# Reshaping a nanobody against a GyrI-like protein

The target is a GyrI-like domain-containing protein from Paenibacillus. Its binding site combines helices rich in aromatic residues, strands bearing both polar and hydrophobic side chains, and neighboring loops.

Target sequence: MELYILENTRTNNFIDPDMYSKITGIWQNVQGRPEVANMVIYGVYHNYESNYKGDYDLSIATSSFNTAKKLTVSEQGYTIFKVDRSKENGVFEAWQHIWALEESGELDRTYTLDYEKYDVNGEIEIFIAVNRD

Starting nanobody: QVQLQESGGGLVQAGGSLRLSCTASGRTDSIYSMGWFRQAPGKEREFVATVILINDDTDYADSVKGRFTISRDNAKNTVYLQMNSLKPEDTAVYYCAANAGPGALPEELKLYWGQGTQVTVSS

The predicted pose of the binder on its target:
Amino acid sequence: MELYILENTRTNNFIDPDMYSKITGIWQNVQGRPEVANMVIYGVYHNYESNYKGDYDLSIATSSFNTAKKLTVSEQGYTIFKVDRSKENGVFEAWQHIWALEESGELDRTYTLDYEKYDVNGEIEIFIAVNRD
Amino acid sequence: QVQLQESGGGLVQAGGSLRLSCTASGRTDSIYSMGWFRQAPGKEREFVATVILINDDTDYADSVKGRFTISRDNAKNTVYLQMNSLKPEDTAVYYCAANAGPGALPEELKLYWGQGTQVTVSS
């Protein structure tokens, strides 16, 4: 699958005082584009410094039209977590679950490229790259 | 909404110690880390220390390692910053921060700040 980058930022969930403004800023830029209103949008985590505690790139991307920068994403090697959108903090709860499984050794993440898929119907799925045994 | 209440700042001589505290109240169920940042006059806000709430892992800026210790009391939703061997360059406004809602979705993402507490280290 090829994803085309619309916006990109680099941040850290724990130590970057500008994390909130960076992430909300790239989303505001995408949301200001009328062409994306009816498209599947991807939030792509890549170029990890280390694990979930380190620096990473967040790209907002589309598969619906080409841009100057693209990511090639495998169709295999993912564990998929469906987000409960009936909950106010559904995406957060999914990430906490992912981090908890990782900490317990039940999820063996590769930290190559992970993504959130935002479907046009409002469904959200988180794709976590994992080692195969 | 999350409210952060800081205390413990003040004036201290070089080599002295202070202990800052920060208590979170309100809707705290989405907070994944709490920590401290500081801003000296004319400088950008910089990271000092953080604790990750799921496993109590901590991290520190290089400039404070070995001198500052972050800890927490889960029963009180409170984090502490023990500041030892204080130097004049530690003079700053210290801000408590709470990070909530990891992930790309902006409506869940929050970064809460306290009002700040002044720490002044005299030579």

All structures and outcomes here are computed predictions, and none comes from an assay. Numbering runs sequentially along each chain, without an antibody scheme. Each mutant is built on and compared with the template, the best design so far.

## I52Q

Can glutamine stand in for an isoleucine in CDR2? The mutation is predicted to be severely damaging. Binder I52 rests against target F14 and K53, and a polar amide plausibly suits that ring and lysine stem poorly. The mutant cannot be placed reliably on the target, so its contacts are unknown.

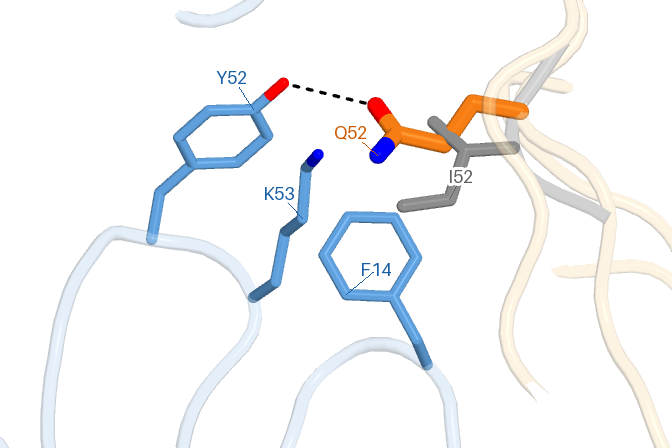
I52Q, with the old side chain gray, the new one orange, and target F14, Y52 and K53 blue. These views use one predicted model apiece and draw its polar contacts as dashes; the text counts only contacts that most of the models share.

## Y32F/L111F

What if phenylalanine enters both CDR1 and CDR3? The pair is predicted to be tolerated, without gain, and the template stays. Binder F32 loses tyrosine's hydrogen bond to the target N13 backbone but remains among target F14, F92 and W99. Binder N99 now bonds to that backbone, perhaps compensating, while F111 touches target M19 as well as Y20.

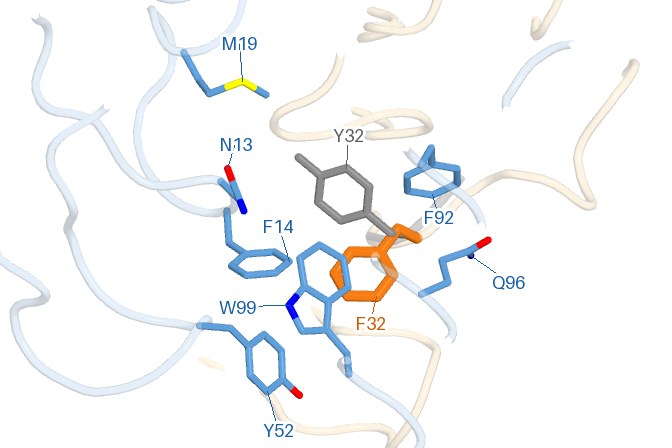
Y32F among target N13, F14, Y52, F92 and W99.

## L105T

Does threonine suit position 105 of CDR3? It is expected to hurt badly. Leucine lies against target V91 and Y118, whereas threonine keeps only Y118, and binder E108 loses touch with target N89. Threonine is shorter, more polar and branched next to the backbone, and this mutant cannot separate those properties.

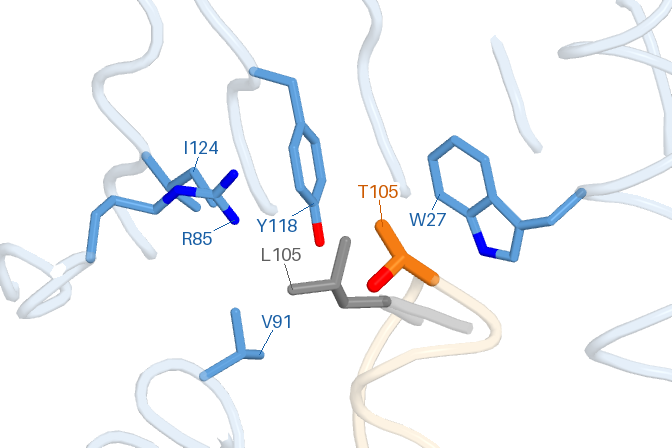
L105T near target W27, V91 and Y118.

## E107Q

What does removing a charge from CDR3 do? The change is computed to be unfavorable. Binder E107 has no stable partner on the target, and glutamine only grazes target T24, W27 and Q31. The contacts leave this loss unexplained.

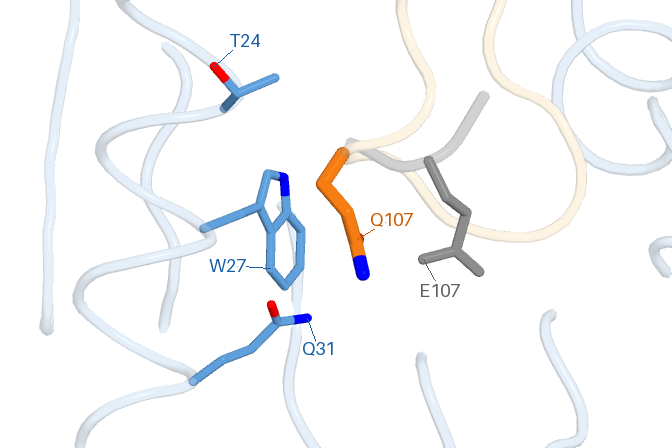
E107Q near target T24, W27 and Q31, with the old binder overlaid on the new pose.

## A104S

How does an added hydroxyl fare in CDR3? It is expected to help, and A104S joins the template. The backbone of binder residue 104 already hydrogen-bonds to target W27, Y45 and E116. Serine keeps those bonds, adds its own to target E116 and Y118, and touches target L58. A small hydroxyl apparently satisfies polar groups that a methyl cannot.

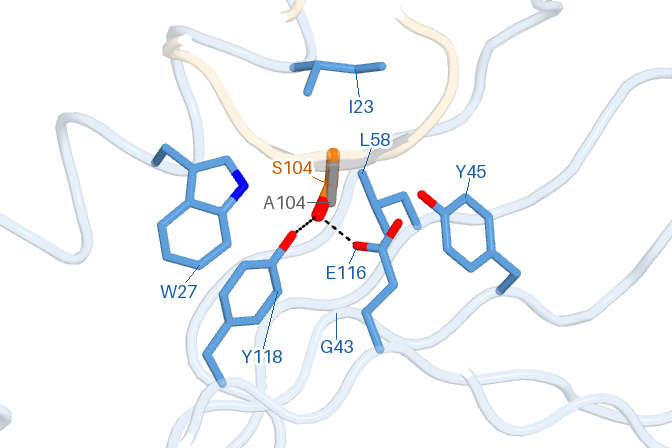
A104S among target W27, Y45, L58, E116 and Y118.

## Y32W

Would a larger ring serve CDR1? Tryptophan is predicted to be damaging. It keeps tyrosine's neighbors, target N13, F14, F92 and W99, while the hydrogen bond to the N13 backbone passes to binder N99. The tolerated phenylalanine mutant makes the same exchange, so ring size or shape is the likelier cause.

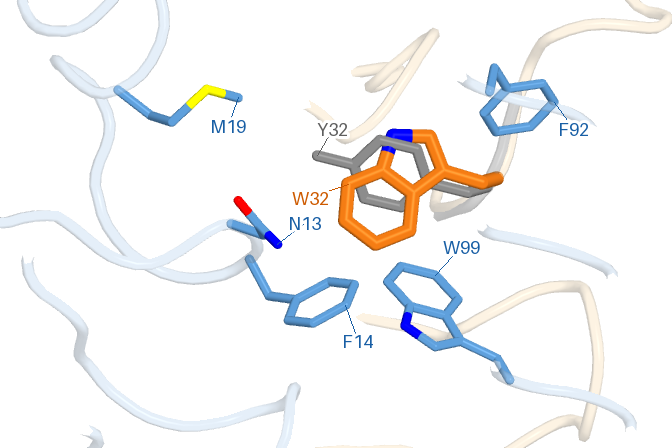
Y32W among target N13, F14, F92 and W99.

## G101K

What happens when a CDR3 glycine becomes lysine? The result is computed to be strongly unfavorable. Glycine merely brushes target F92, while lysine leans against it, so lost contact is no explanation. The loop may need glycine's backbone freedom, or a charge may sit poorly beside this hydrophobic surface.

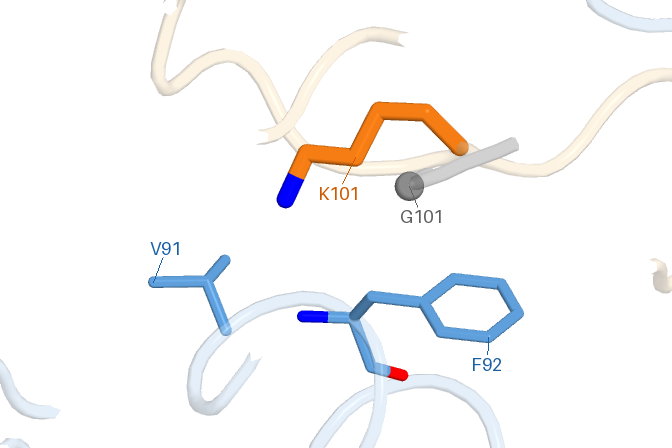
G101K beside target V91 and F92.

## L105V

Can valine, another hydrophobic residue, replace leucine at 105? It is expected to hurt greatly, although it still touches target V91 and Y118. Like threonine, valine branches at its beta carbon. That shared shape may strain CDR3, which would explain both results better than polarity does.

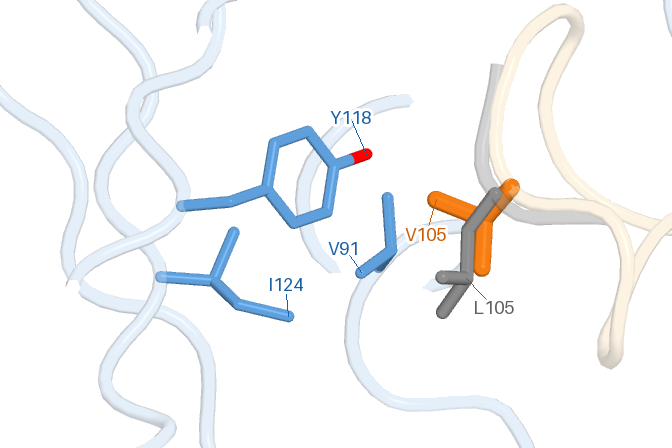
L105V near target V91, Y118 and I124.

## Y32H

And a smaller, more polar ring at 32? Histidine is predicted to be severely damaging. It stays against target F14, F92 and W99 but loses both the contact and the hydrogen bond with target N13. Taken together, the variants suggest that this aromatic patch prefers a single six-membered ring.

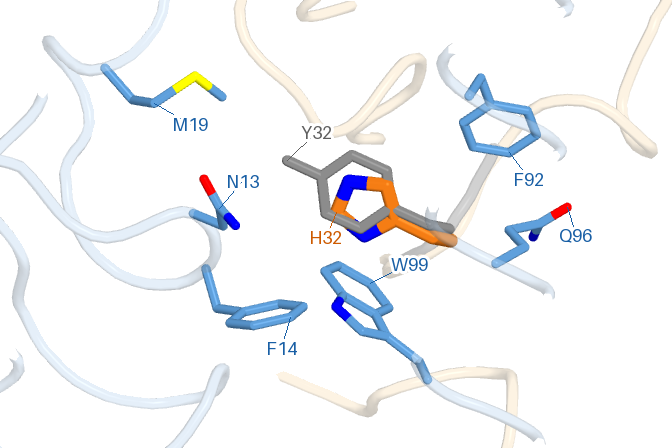
Y32H among target N13, F14, F92 and W99.

## P102L

What comes of trading a CDR3 proline for leucine? The mutation is predicted to be advantageous and is carried forward with A104S. Proline sits against target F92, W95 and W99, and leucine reaches target Q96 too. A larger, flexible hydrocarbon may fit this aromatic helix face better. Nearby contacts also shift: binder P106 gains target T24, and binder L105 exchanges target V91 for W27.

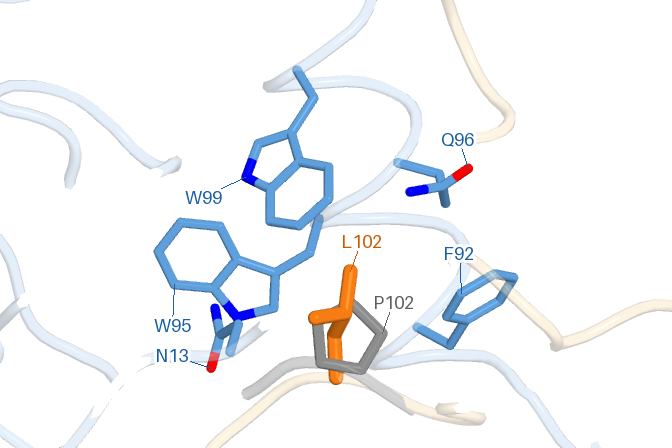
P102L beside target F92, W95, Q96 and W99.

## L111R

Is there a place for arginine late in CDR3? It is predicted to be tolerated but no better, so the template keeps leucine. Leucine touches target P17, whereas arginine hydrogen-bonds to the backbone of target D16 and P17 and lies against target Y20. Binder W113 loses its contact with P17, which may offset the gain, as may the cost of stripping water from a charge.

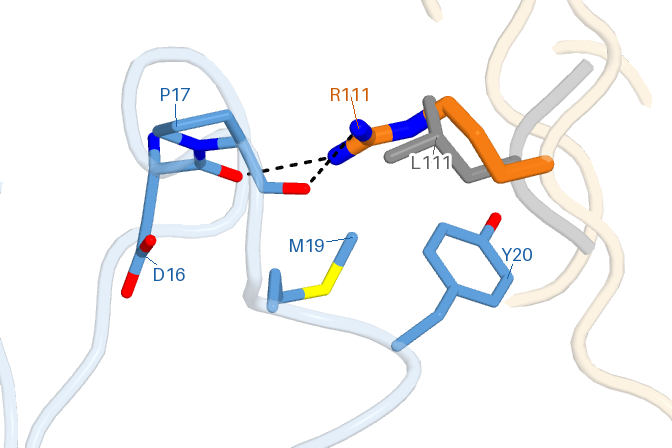
L111R near target D16, P17 and Y20.

## G103Q/P106M

How does CDR3 respond when a glycine and a proline change together? The pair is computed to be strongly unfavorable. Binder Q103, like the glycine, only skims the target, and M106 keeps target W27 but loses T24. Binder L102 parts from target Q96 and W99, and binder S104 loses its backbone bond to W27. The loop's shape seems disturbed, though neither mutation can be blamed alone.

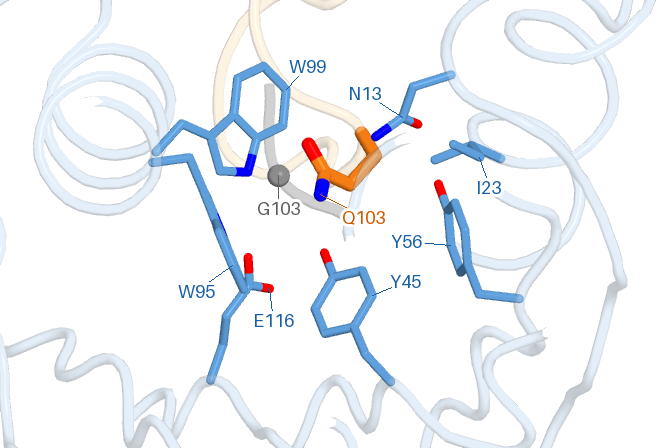
G103Q among target N13, Y45, Y56 and W95.

## S30T

Does an extra methyl in CDR1 matter? It is computed to be neutral, and the template is unchanged. Threonine keeps serine's contact with target F92 and adds target N89, apparently too modest an addition to count.

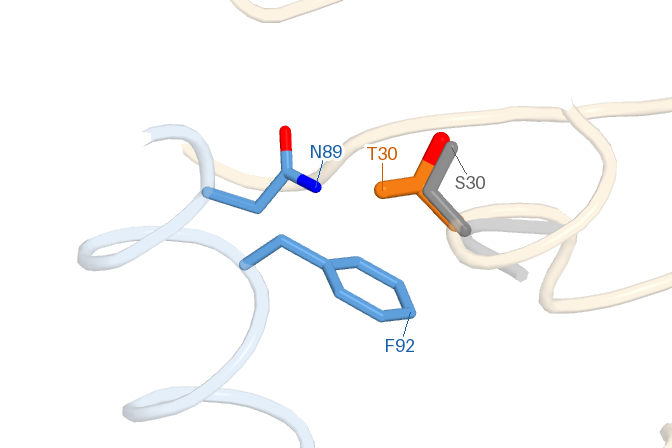
S30T beside target N89 and F92.

## N55E

What if a CDR2 amide gives way to an acid? This is expected to hurt. Binder N55 hydrogen-bonds to target Y52 and E103. Glutamate forfeits both bonds and brings its negative charge close to that of E103, where repulsion is likely.

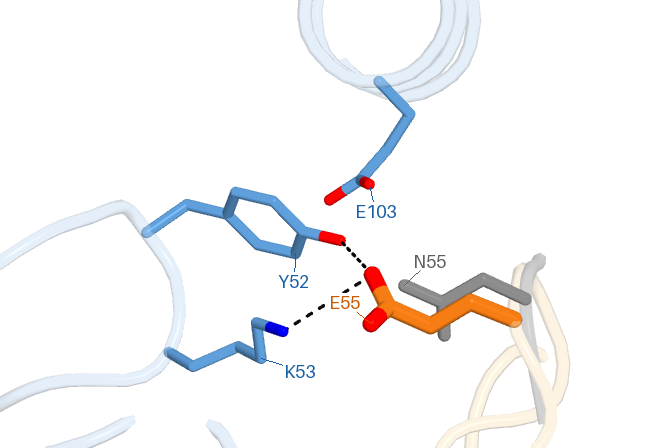
N55E near target Y52, K53 and E103.

## I52F

Would an aromatic ring suit binder position 52? Phenylalanine is predicted to be damaging. It still meets target F14 and K53, but binder N55 loses its bond to target Y52, and binder L102 loses target Q96. The added bulk may displace its neighbors.

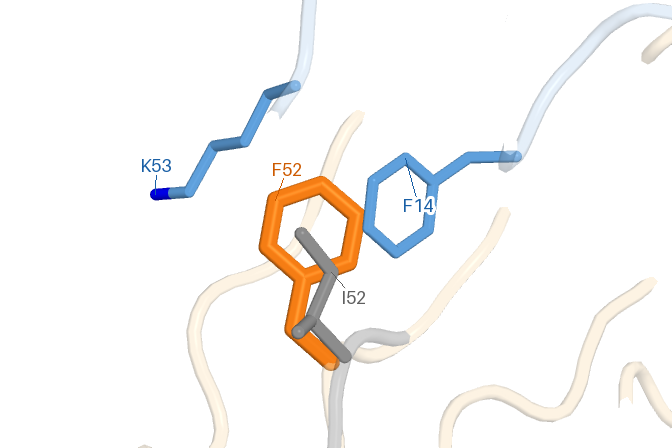
I52F beside target F14 and K53.

## S104F

How does a large hydrophobic side chain fare at 104? It is computed to be unfavorable. Phenylalanine touches target W27, G43, L58, I60 and Y118, but serine's side-chain hydrogen bonds vanish, as do the backbone bonds to target W27 and Y45. Broader packing seems not to repay those polar losses.

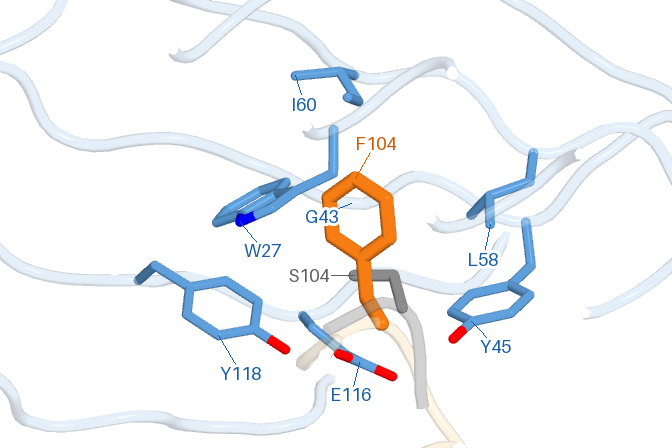
S104F among target W27, G43, Y45, L58, I60, E116 and Y118.

## L105D/L111R

What does aspartate at 105 do alongside arginine at 111? The pair is predicted to be advantageous, and both mutations enter the template. Binder D105 stays against target W27 and Y118, and its backbone bonds to Y118. Binder R111 again engages the backbone of target D16 and P17. Binder S104 gains a hydrogen bond to target Y45 while losing those to W27 and Y118, and binder N99 bonds to the target N13 backbone.

Because L111R alone is neutral on the same template, the gain appears to require aspartate, though perhaps only in partnership with arginine. Like leucine, aspartate is unbranched at the beta carbon, which fits the idea that shape matters more here than hydrophobicity.

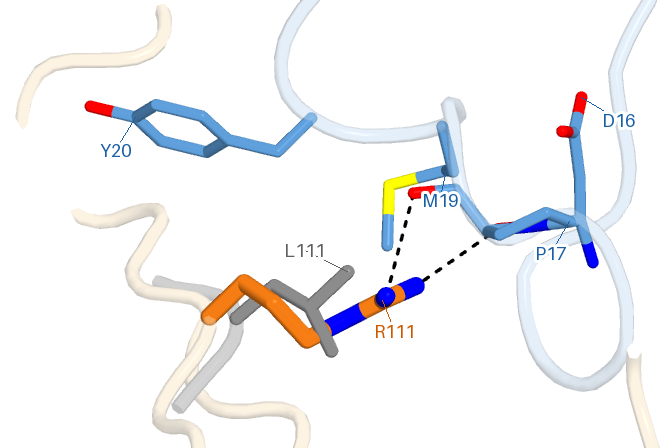
L111R in the double mutant, near target D16, P17 and Y20.

## P102L/A104S/L105D/L111R

The best design carries these four CDR3 mutations and is predicted to bind far better than the starting nanobody, with a confidently modelled interface.

Final sequence: QVQLQESGGGLVQAGGSLRLSCTASGRTDSIYSMGWFRQAPGKEREFVATVILINDDTDYADSVKGRFTISRDNAKNTVYLQMNSLKPEDTAVYYCAANAGLGSDPEELKRYWGQGTQVTVSS

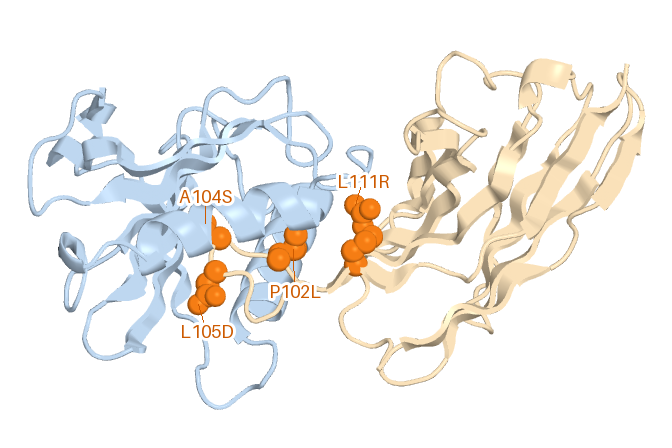
The whole final complex, with the target pale blue, the binder pale orange and the mutated side chains as orange spheres.

So what does this target want from a binder? In CDR3, the predictions favor leucine at 102 against the target's aromatic helix, a small hydrogen-bonding residue at 104 facing target Y45 and E116, and aspartate at 105 paired with arginine at 111. In the other loops, they favor a six-membered aromatic ring at 32, a compact hydrophobic residue at 52 and a neutral amide at 55. Binder R27 and D57 form salt bridges with target E88 and K53, and binder E108 bonds to the backbone of target G90 to F92, though no mutant tests their importance.

The predictions argue against beta-branching at 105, bulky rings at 52 and 104, lysine at 101, an acid facing target E103, glutamine at 52 or 107, and replacing binder G103 and P106 together.